Interviewer: A tryptophan sits in a helix at this site, on a HigB family toxin from Rhodospirillales. Our binder is a nanobody, and both chains are numbered sequentially.

Target: MRLLGTGVLTALIEREEKNNIRQGEALRGALKTWRLIVRTSMWKKTTEVQAQFGTADHVGNNRMVFNVCGNKYRLVVLFNYIVPVARVRFAGTHSEYDKIDAKTI

Starting binder: QVQLQESGGGLVQPGGSLRLSCAASGDTFDRILMGWYRQSPGKQRELVATILKAFGTGHVYSVKGRFTISRENAKNAWYLQMNSLKPEDTGVYYCHALFLNEEQSWGQGTQVTVSS

Backbone model:
């Protein structure tokens, strides 16, 4: 799929590397893998994404939540399966995720 | 370039079991994904099960609880244990690998037939 809105991933990685280099490097590695899988996948529906990412959850309005580095980070991604495109709407810690509305961000 | 070879396919009765094996040869550094796909007659190839580096395993809903993907890094191999087989599981099963350099490798396919 085309992957858009990745600037928030870069910002999170850089912030987390400044706070803790080991954790930031782990996040950078995990997101490199995540980006590649999204770019090389041709998902047609939510259940195909969940088949690939077993912990991914559909939260409404074509948005899925991904867990990264266990439960430390969340991504909210808007999918259009017809174009196709995946747009990252949010990337942050679990506590930052708790402060947003995943259905509308 | 990595070459993949499937084995373990065959004819089995409903409720039976099969174990598929994928052997990888060549340079397997930076393999980030190992998986199994299947293609039923008249349908597109679909993901069955996967192991992702850093994200764990996934399965398509229709096989969850019946199929188990596993790997054996020392043998450069991964497996699909298929239990409680149903006629709708019939198809050609392909092993698959994705690498960090965006290269993909596919096996030649092994036939699984579930019928009385």
């Amino acid at each position: 799929m085309r992957l858009l809105g990745t600037g928030v991933l870069t910002a999170l990685i850089e912030r987390e590397e400044k706070n803790n280099i080991r954790q930031g490097e782990a996040l950078r590695g995990a997101l490199k893998t995540w980006r590649l899988i999204v770019r090389t996948s041709m998902w047609k529906k939510t259940t195909e994404v969940q088949a690939q990412f077993g912990t991914a959850d559909h939260v409404g309005n074509n948005r899925m939540v991904f867990n990264v580095c266990g439960n430390k980070y969340r991504l909210v991604v808007l999918f259009n399966y017809i174009v196709p495109v995946a747009r990252v709407r949010f990337a942050g810690t679990h506590s930052e995720y708790d402060k947003i509305d995943a259905k509308t961000i | 370039q990595v070459q993949l070879q499937e084995s373990g396919g065959g004819l089995v009765q409903p409720g039976g079991s099969l174990r598929l094996s994928c052997a990888a040869s060549g340079d397997t550094f930076d393999r980030i994904l190992m998986g199994w796909y299947r293609q039923s007659p008249g349908k597109q190839r679909e993901l069955v099960a996967t192991i992702l580096k850093a994200f764990g395993t996934g399965h398509v809903y229709s096989v969850k609880g019946r199929f188990t993907i596993s790997r054996e890094n020392a043998k450069n191999a991964w497996y699909l244990q298929m239990n409680s087989l149903k006629p709708e599981d019939t198809g050609v099963y392909y092993c698959h690998a994705l690498f960090l350099n965006e290269e993909q490798s596919w096996g030649q396919g092994t036939q699984v037939t579930v019928s009385s």

What meets that tryptophan?

Designer: The binder's F55, in CDR2, which lies against target W34 along with A30, T33, F53 and V68. Nearby, binder I32, L33, L52 and L98 cover the helix around T33, L36 and I37. Every structure and binding effect here is a computed prediction, with no laboratory measurement behind it.

Interviewer: Does H59W in CDR2 improve binding, or is it a liability?

Designer: It's a predicted liability. H59 makes a backbone-to-backbone hydrogen bond with target A51, and the mutant has no reliable pose. Tryptophan may be too bulky, though a backbone contact alone doesn't explain the loss.

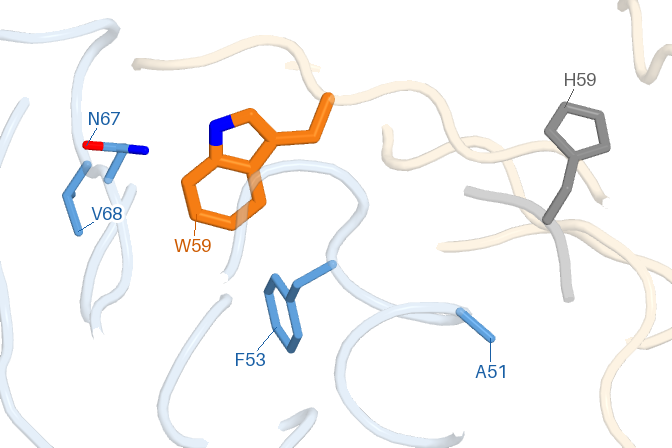
H59W laid onto the parent's pose near target A51, F53, N67 and V68, with the old side chain gray, the new one orange and target residues blue. The close-ups each come from a single predicted structure, whose polar contacts are dashed; the text counts only contacts that most of the models share.

Interviewer: Say we engineer in F55Y and H59K. Gain, loss, or no real change?

Designer: A predicted loss, again without a trustworthy pose. Tyrosine would bring a hydroxyl into the largely nonpolar patch around target W34, while lysine changes the residue bonded to A51. Either could be responsible.

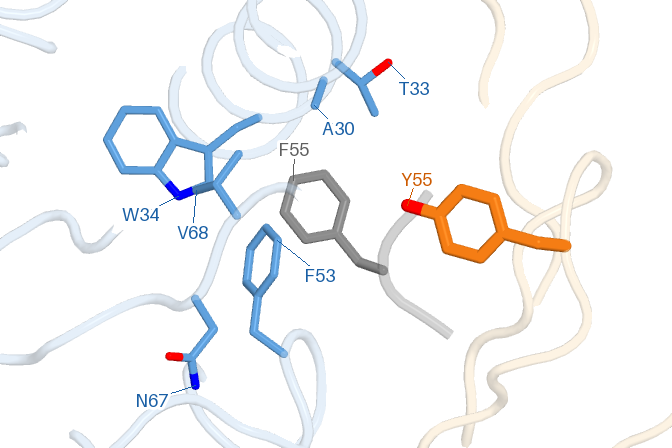
F55Y laid onto the parent's pose among target A30, W34, F53 and V68.

Interviewer: Claim: a mutant with T50Q, F55H and G58V, all in CDR2, binds about as well as the parent. True or false?

Designer: False; it's predicted to bind worse, and can't be placed with confidence. In the parent, T50 hydrogen-bonds to target Q52 and G58 grazes A51 and G54. The edits add bulk at both and make the ring at 55 more polar, so the cause is unresolved.

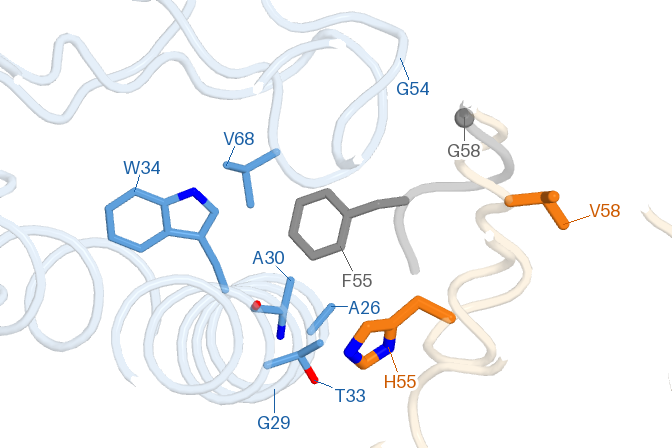
F55H and G58V laid onto the parent's pose near target A30, W34, G54 and V68.

Interviewer: Do I32E, K53V and L100I together enhance affinity?

Designer: No, predicted affinity is diminished, and the pose is uncertain. I32 in CDR1 rests on target T33 and L36, L100 in CDR3 rests on K32, and binder K53 has no stable contact. A charge beside L36 could be costly, but that edit isn't isolated.

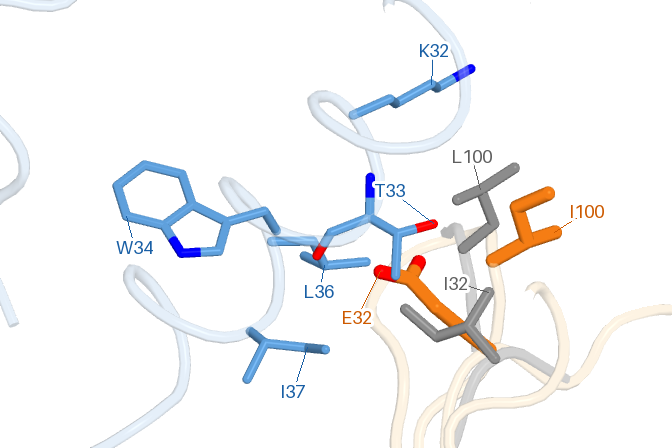
I32E and L100I laid onto the parent's pose beside target K32, T33 and L36.

Interviewer: Any binding benefit from A54H in CDR2?

Designer: Yes, a large predicted benefit. Alanine makes no lasting contact, whereas histidine reaches target G29 and A30. Such small residues leave the helix surface exposed, and a longer side chain plausibly covers it. This mutant becomes the parent.

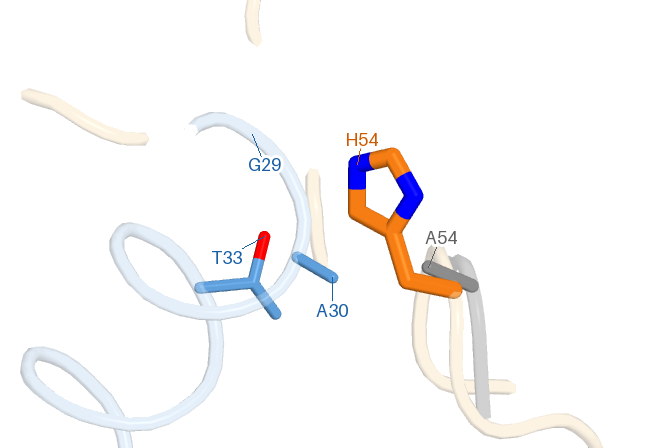
A54H beside target G29, A30 and T33.

Interviewer: Classify binding with L52I in CDR2 and E102G in CDR3: increased, decreased, or unchanged?

Designer: Increased, by prediction, so both edits carry forward. I52 keeps target I37 and F53 and exchanges T33 for Q52. G102 gives up a salt bridge to R39 and only brushes L36. T50's hydrogen bond and H54's contact with G29 also go. Isoleucine's branching may fit better, but the contacts don't readily explain the gain or divide the credit.

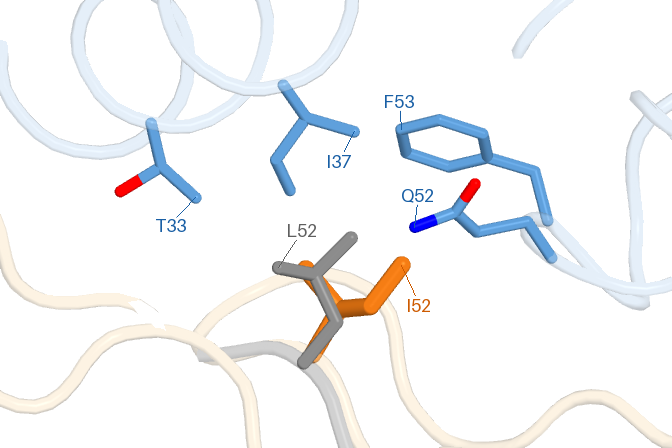
L52I among target T33, I37, Q52 and F53.

Interviewer: Does F55M help binding or hurt it?

Designer: It's predicted to hurt badly. Methionine holds target W34 and F53 but loses A30, T33 and V68, and H54 leaves A30. T50 regains its hydrogen bond, which isn't enough. A flexible chain apparently can't fill the space as the flat ring does.

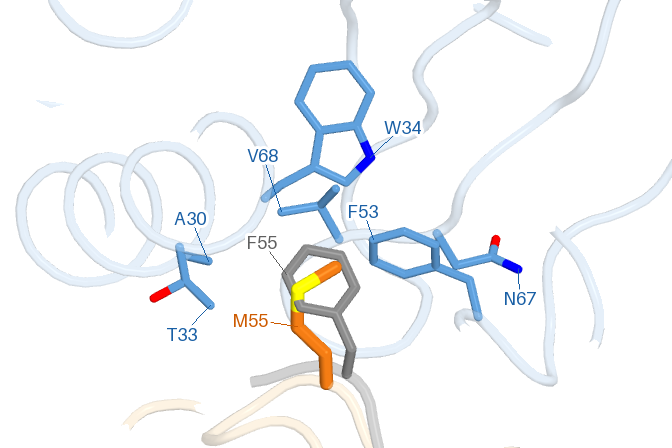
F55M among target A30, T33, W34, F53 and V68.

Interviewer: Suppose we combine F55M with I32Q and T57M. Gain, loss, or no real change?

Designer: A loss in the model. M55 again reaches only target W34 and F53. Q32 hydrogen-bonds to T33 and keeps L36, T50's bond returns, and position 57 in CDR2 skims G54 either way. The drop is milder than with F55M alone, so the other edits may partly compensate.

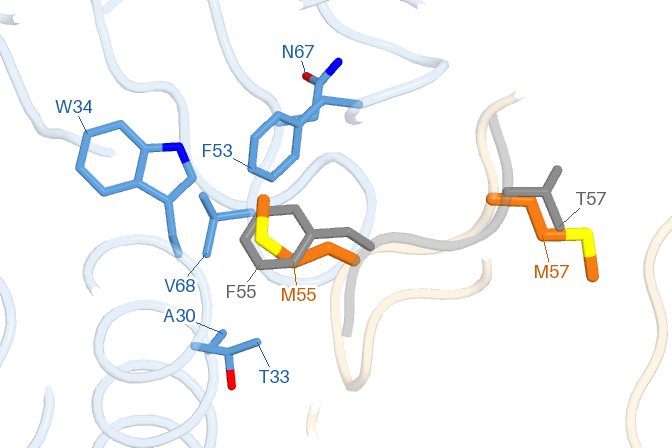
F55M and T57M, with target A30, W34, F53 and V68.

Interviewer: True or false: the T57H mutant and the parent bind about equally.

Designer: True, as predicted. Threonine and histidine both make only glancing contact with target G54, suggesting a position at the fringe. The parent keeps T57.

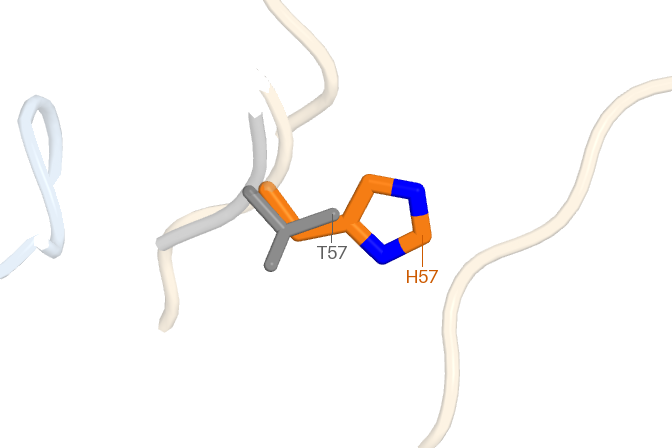
T57H, with no target residue close enough to be drawn.

Interviewer: Does G58F show enhanced affinity?

Designer: No, computed affinity is sharply diminished. Glycine lightly meets target A51, Q52 and G54, while phenylalanine presses against Q52, F53 and G54. H54 gains G29 and L98 gains T40, but T50 loses Q52 and H59 loses its backbone bond to A51. The ring seems to displace its neighbors.

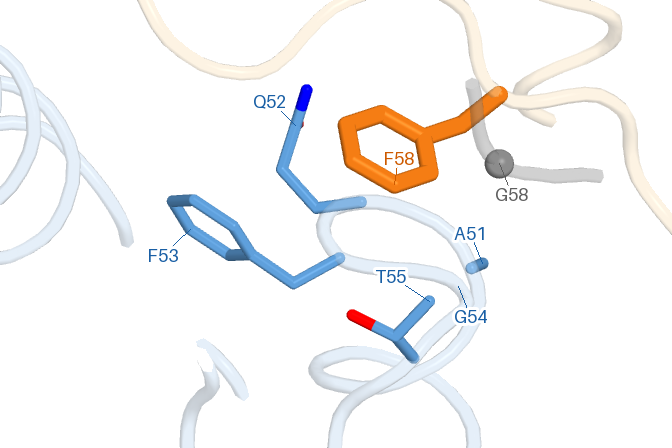
G58F beside target A51, Q52, F53 and G54.

Interviewer: Any benefit from G58S and H59M, with L98Y in CDR3?

Designer: None; they're a large predicted liability. S58 hydrogen-bonds to the target backbone at Q50, A51 and G54, yet M59 loses the bond to A51 and T50 loses Q52. Y98 meets T40 where leucine met I37. The new bonds apparently don't repay the lost contacts, though no one edit can be blamed.

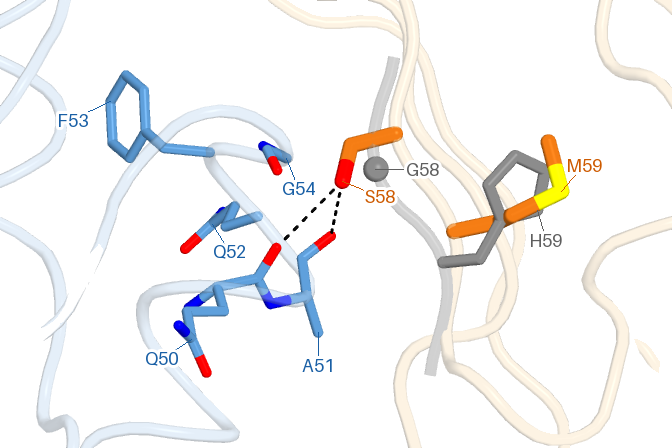
G58S and H59M beside target Q50, A51, Q52 and G54.

Interviewer: How would you classify binding with F29S and I32V in CDR1, plus H59Y?

Designer: Increased in the prediction, and all three join the parent. Position 29 has no consistent contact before or after. V32 keeps target T33 but drops L36, Y59 preserves the backbone bond to A51, and F55 loses T33. These contacts don't account for the gain, though they suggest some larger rings are tolerated at 59.

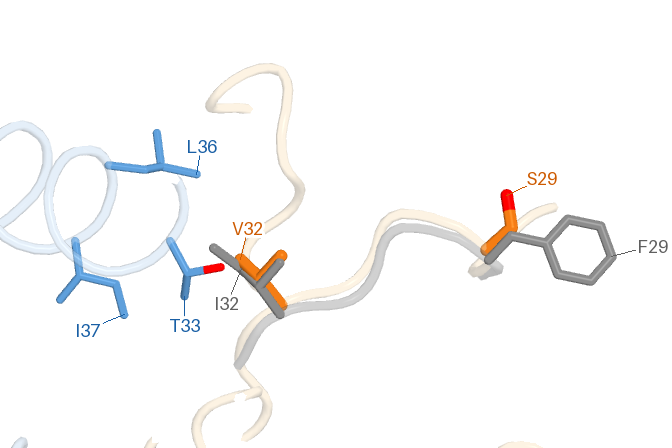
I32V and F29S, with target T33, L36 and I37.

Interviewer: Is L33M in CDR1 an improvement or a liability?

Designer: Neither; it's predicted to be neutral. Methionine keeps leucine's contact with target I37 and adds Q52. Either nonpolar chain seems adequate, and L33 stays.

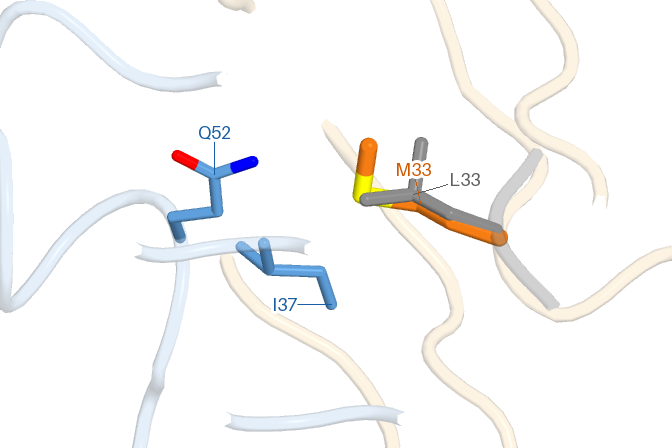
L33M beside target I37 and Q52.

Interviewer: Say we introduce V32F and F55S. Gain, loss, or little change?

Designer: A large predicted loss. F32 extends from target T33 to L36 and I37, but S55 has no steady hold on anything. I52 also loses Q52 and H54 loses A30, while T50's hydrogen bond returns. Given F55M, removing the ring at 55 is the likelier cause.

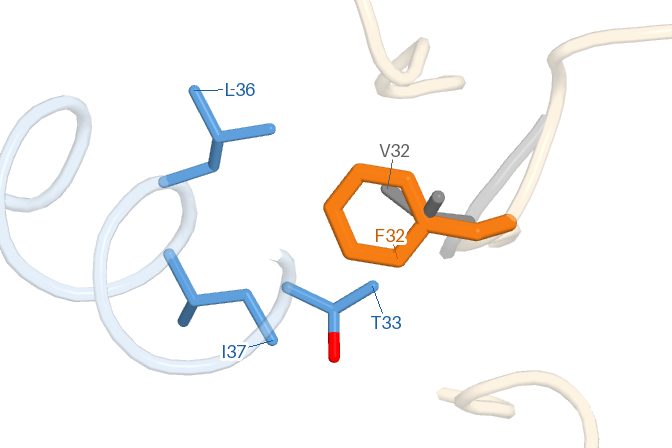
V32F beside target T33, L36 and I37.

Interviewer: Claim: T50L, I52T and G102Y together leave binding about equal. True or false?

Designer: False; modelled binding is much worse. L50 still meets target Q52, but T52 retains only I37, losing Q52 and F53. Y102 lies against L36, R39 and T40 and hydrogen-bonds to R39, and H54 and F55 gain T33. A smaller, polar residue at 52 may cost more than all that adds, though it isn't isolated.

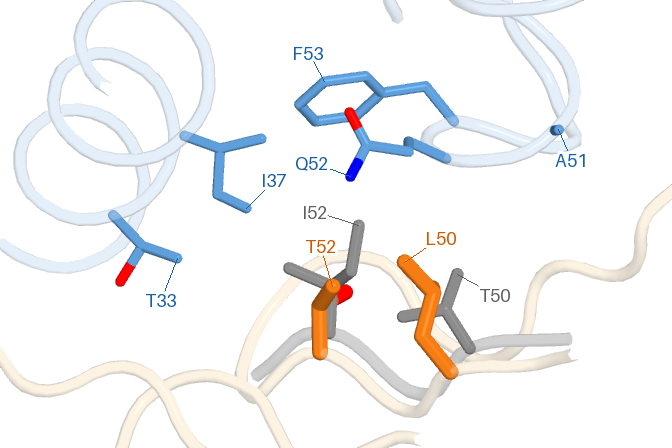
I52T and T50L among target I37, A51, Q52 and F53.

Interviewer: Is affinity enhanced with F55G?

Designer: No, it's predicted to fall steeply. Contacts with target A30, W34, F53 and V68 all vanish, and I52 loses Q52, although T50's bond reappears. Glycine presumably leaves the nonpolar patch uncovered.

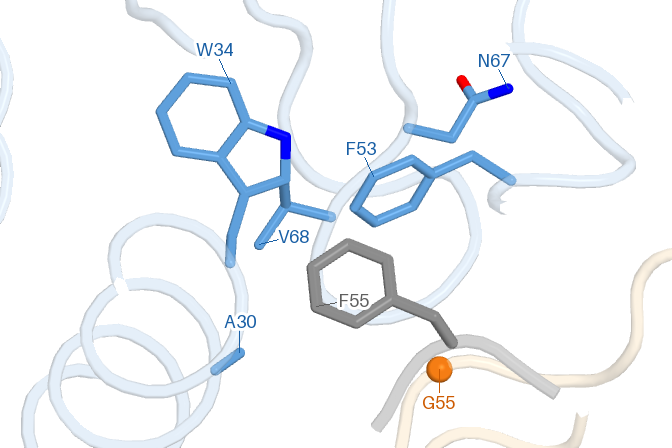
F55G among target A30, W34, F53 and V68.

Interviewer: Any binding benefit from G58P?

Designer: None; it's a predicted liability. Proline leans on target Q52 where glycine hardly touched. T50 trades packing for a hydrogen bond, F55 gains T33 and V60 gains A51, but V32 loses T33 and I52 loses F53. This position may need glycine's small size or its backbone freedom.

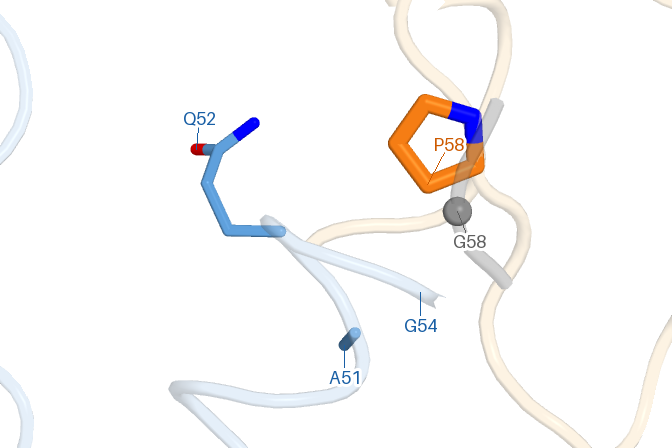
G58P beside target A51, Q52 and G54.

Interviewer: With H54D, is binding increased, decreased, or unchanged?

Designer: Essentially unchanged in the model, so H54 stays. Aspartate only grazes target A30, where histidine sits against it. The earlier gain over alanine may therefore owe something to polarity or loop shape, beyond covering the helix.

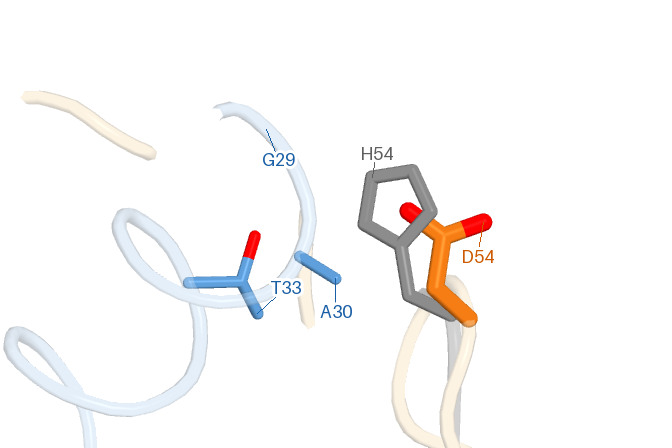
H54D beside target G29, A30 and T33.

Interviewer: Which design comes out best?

Designer: The one carrying F29S, I32V, L52I, A54H, H59Y and E102G. It's predicted to bind far better than the start, with a confidently modelled interface.

Final binder: QVQLQESGGGLVQPGGSLRLSCAASGDTSDRVLMGWYRQSPGKQRELVATIIKHFGTGYVYSVKGRFTISRENAKNAWYLQMNSLKPEDTGVYYCHALFLNGEQSWGQGTQVTVSS

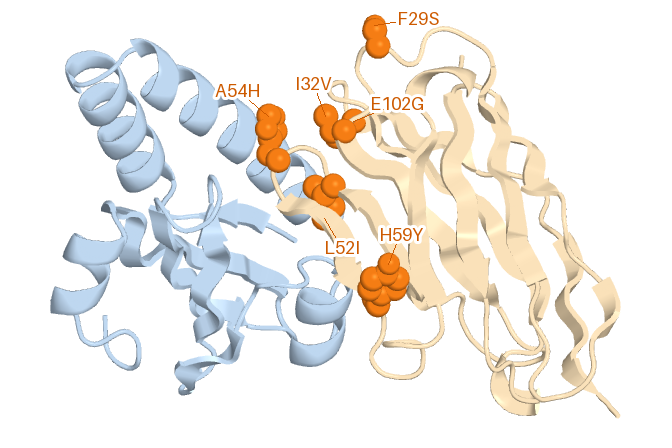
The final complex, with the target pale blue, the binder pale orange and side chains that differ from the start as orange spheres.

Interviewer: What does this target want from a binder?

Designer: The predictions favor phenylalanine at binder position 55, against target A30, W34, F53 and V68, and glycine at 58; every mutant replacing either fares worse. They favor a branched nonpolar residue at 52 against I37 and F53, histidine or aspartate at 54, and a residue at 59 that keeps the backbone bond to A51, as histidine and tyrosine do.

Around that core, the best design sets nonpolar side chains along the helix: V32 on T33, L33 on I37, L98 on L36 and I37, and L100 on K32. Framework L47 meets A51 and Q52, and T50 meets Q52. Position 57 takes threonine or histidine, and the salt bridge to R39 appears dispensable. The predictions argue against tryptophan at 59, and against adding contacts or hydrogen bonds at the expense of the packing around target W34 and F53.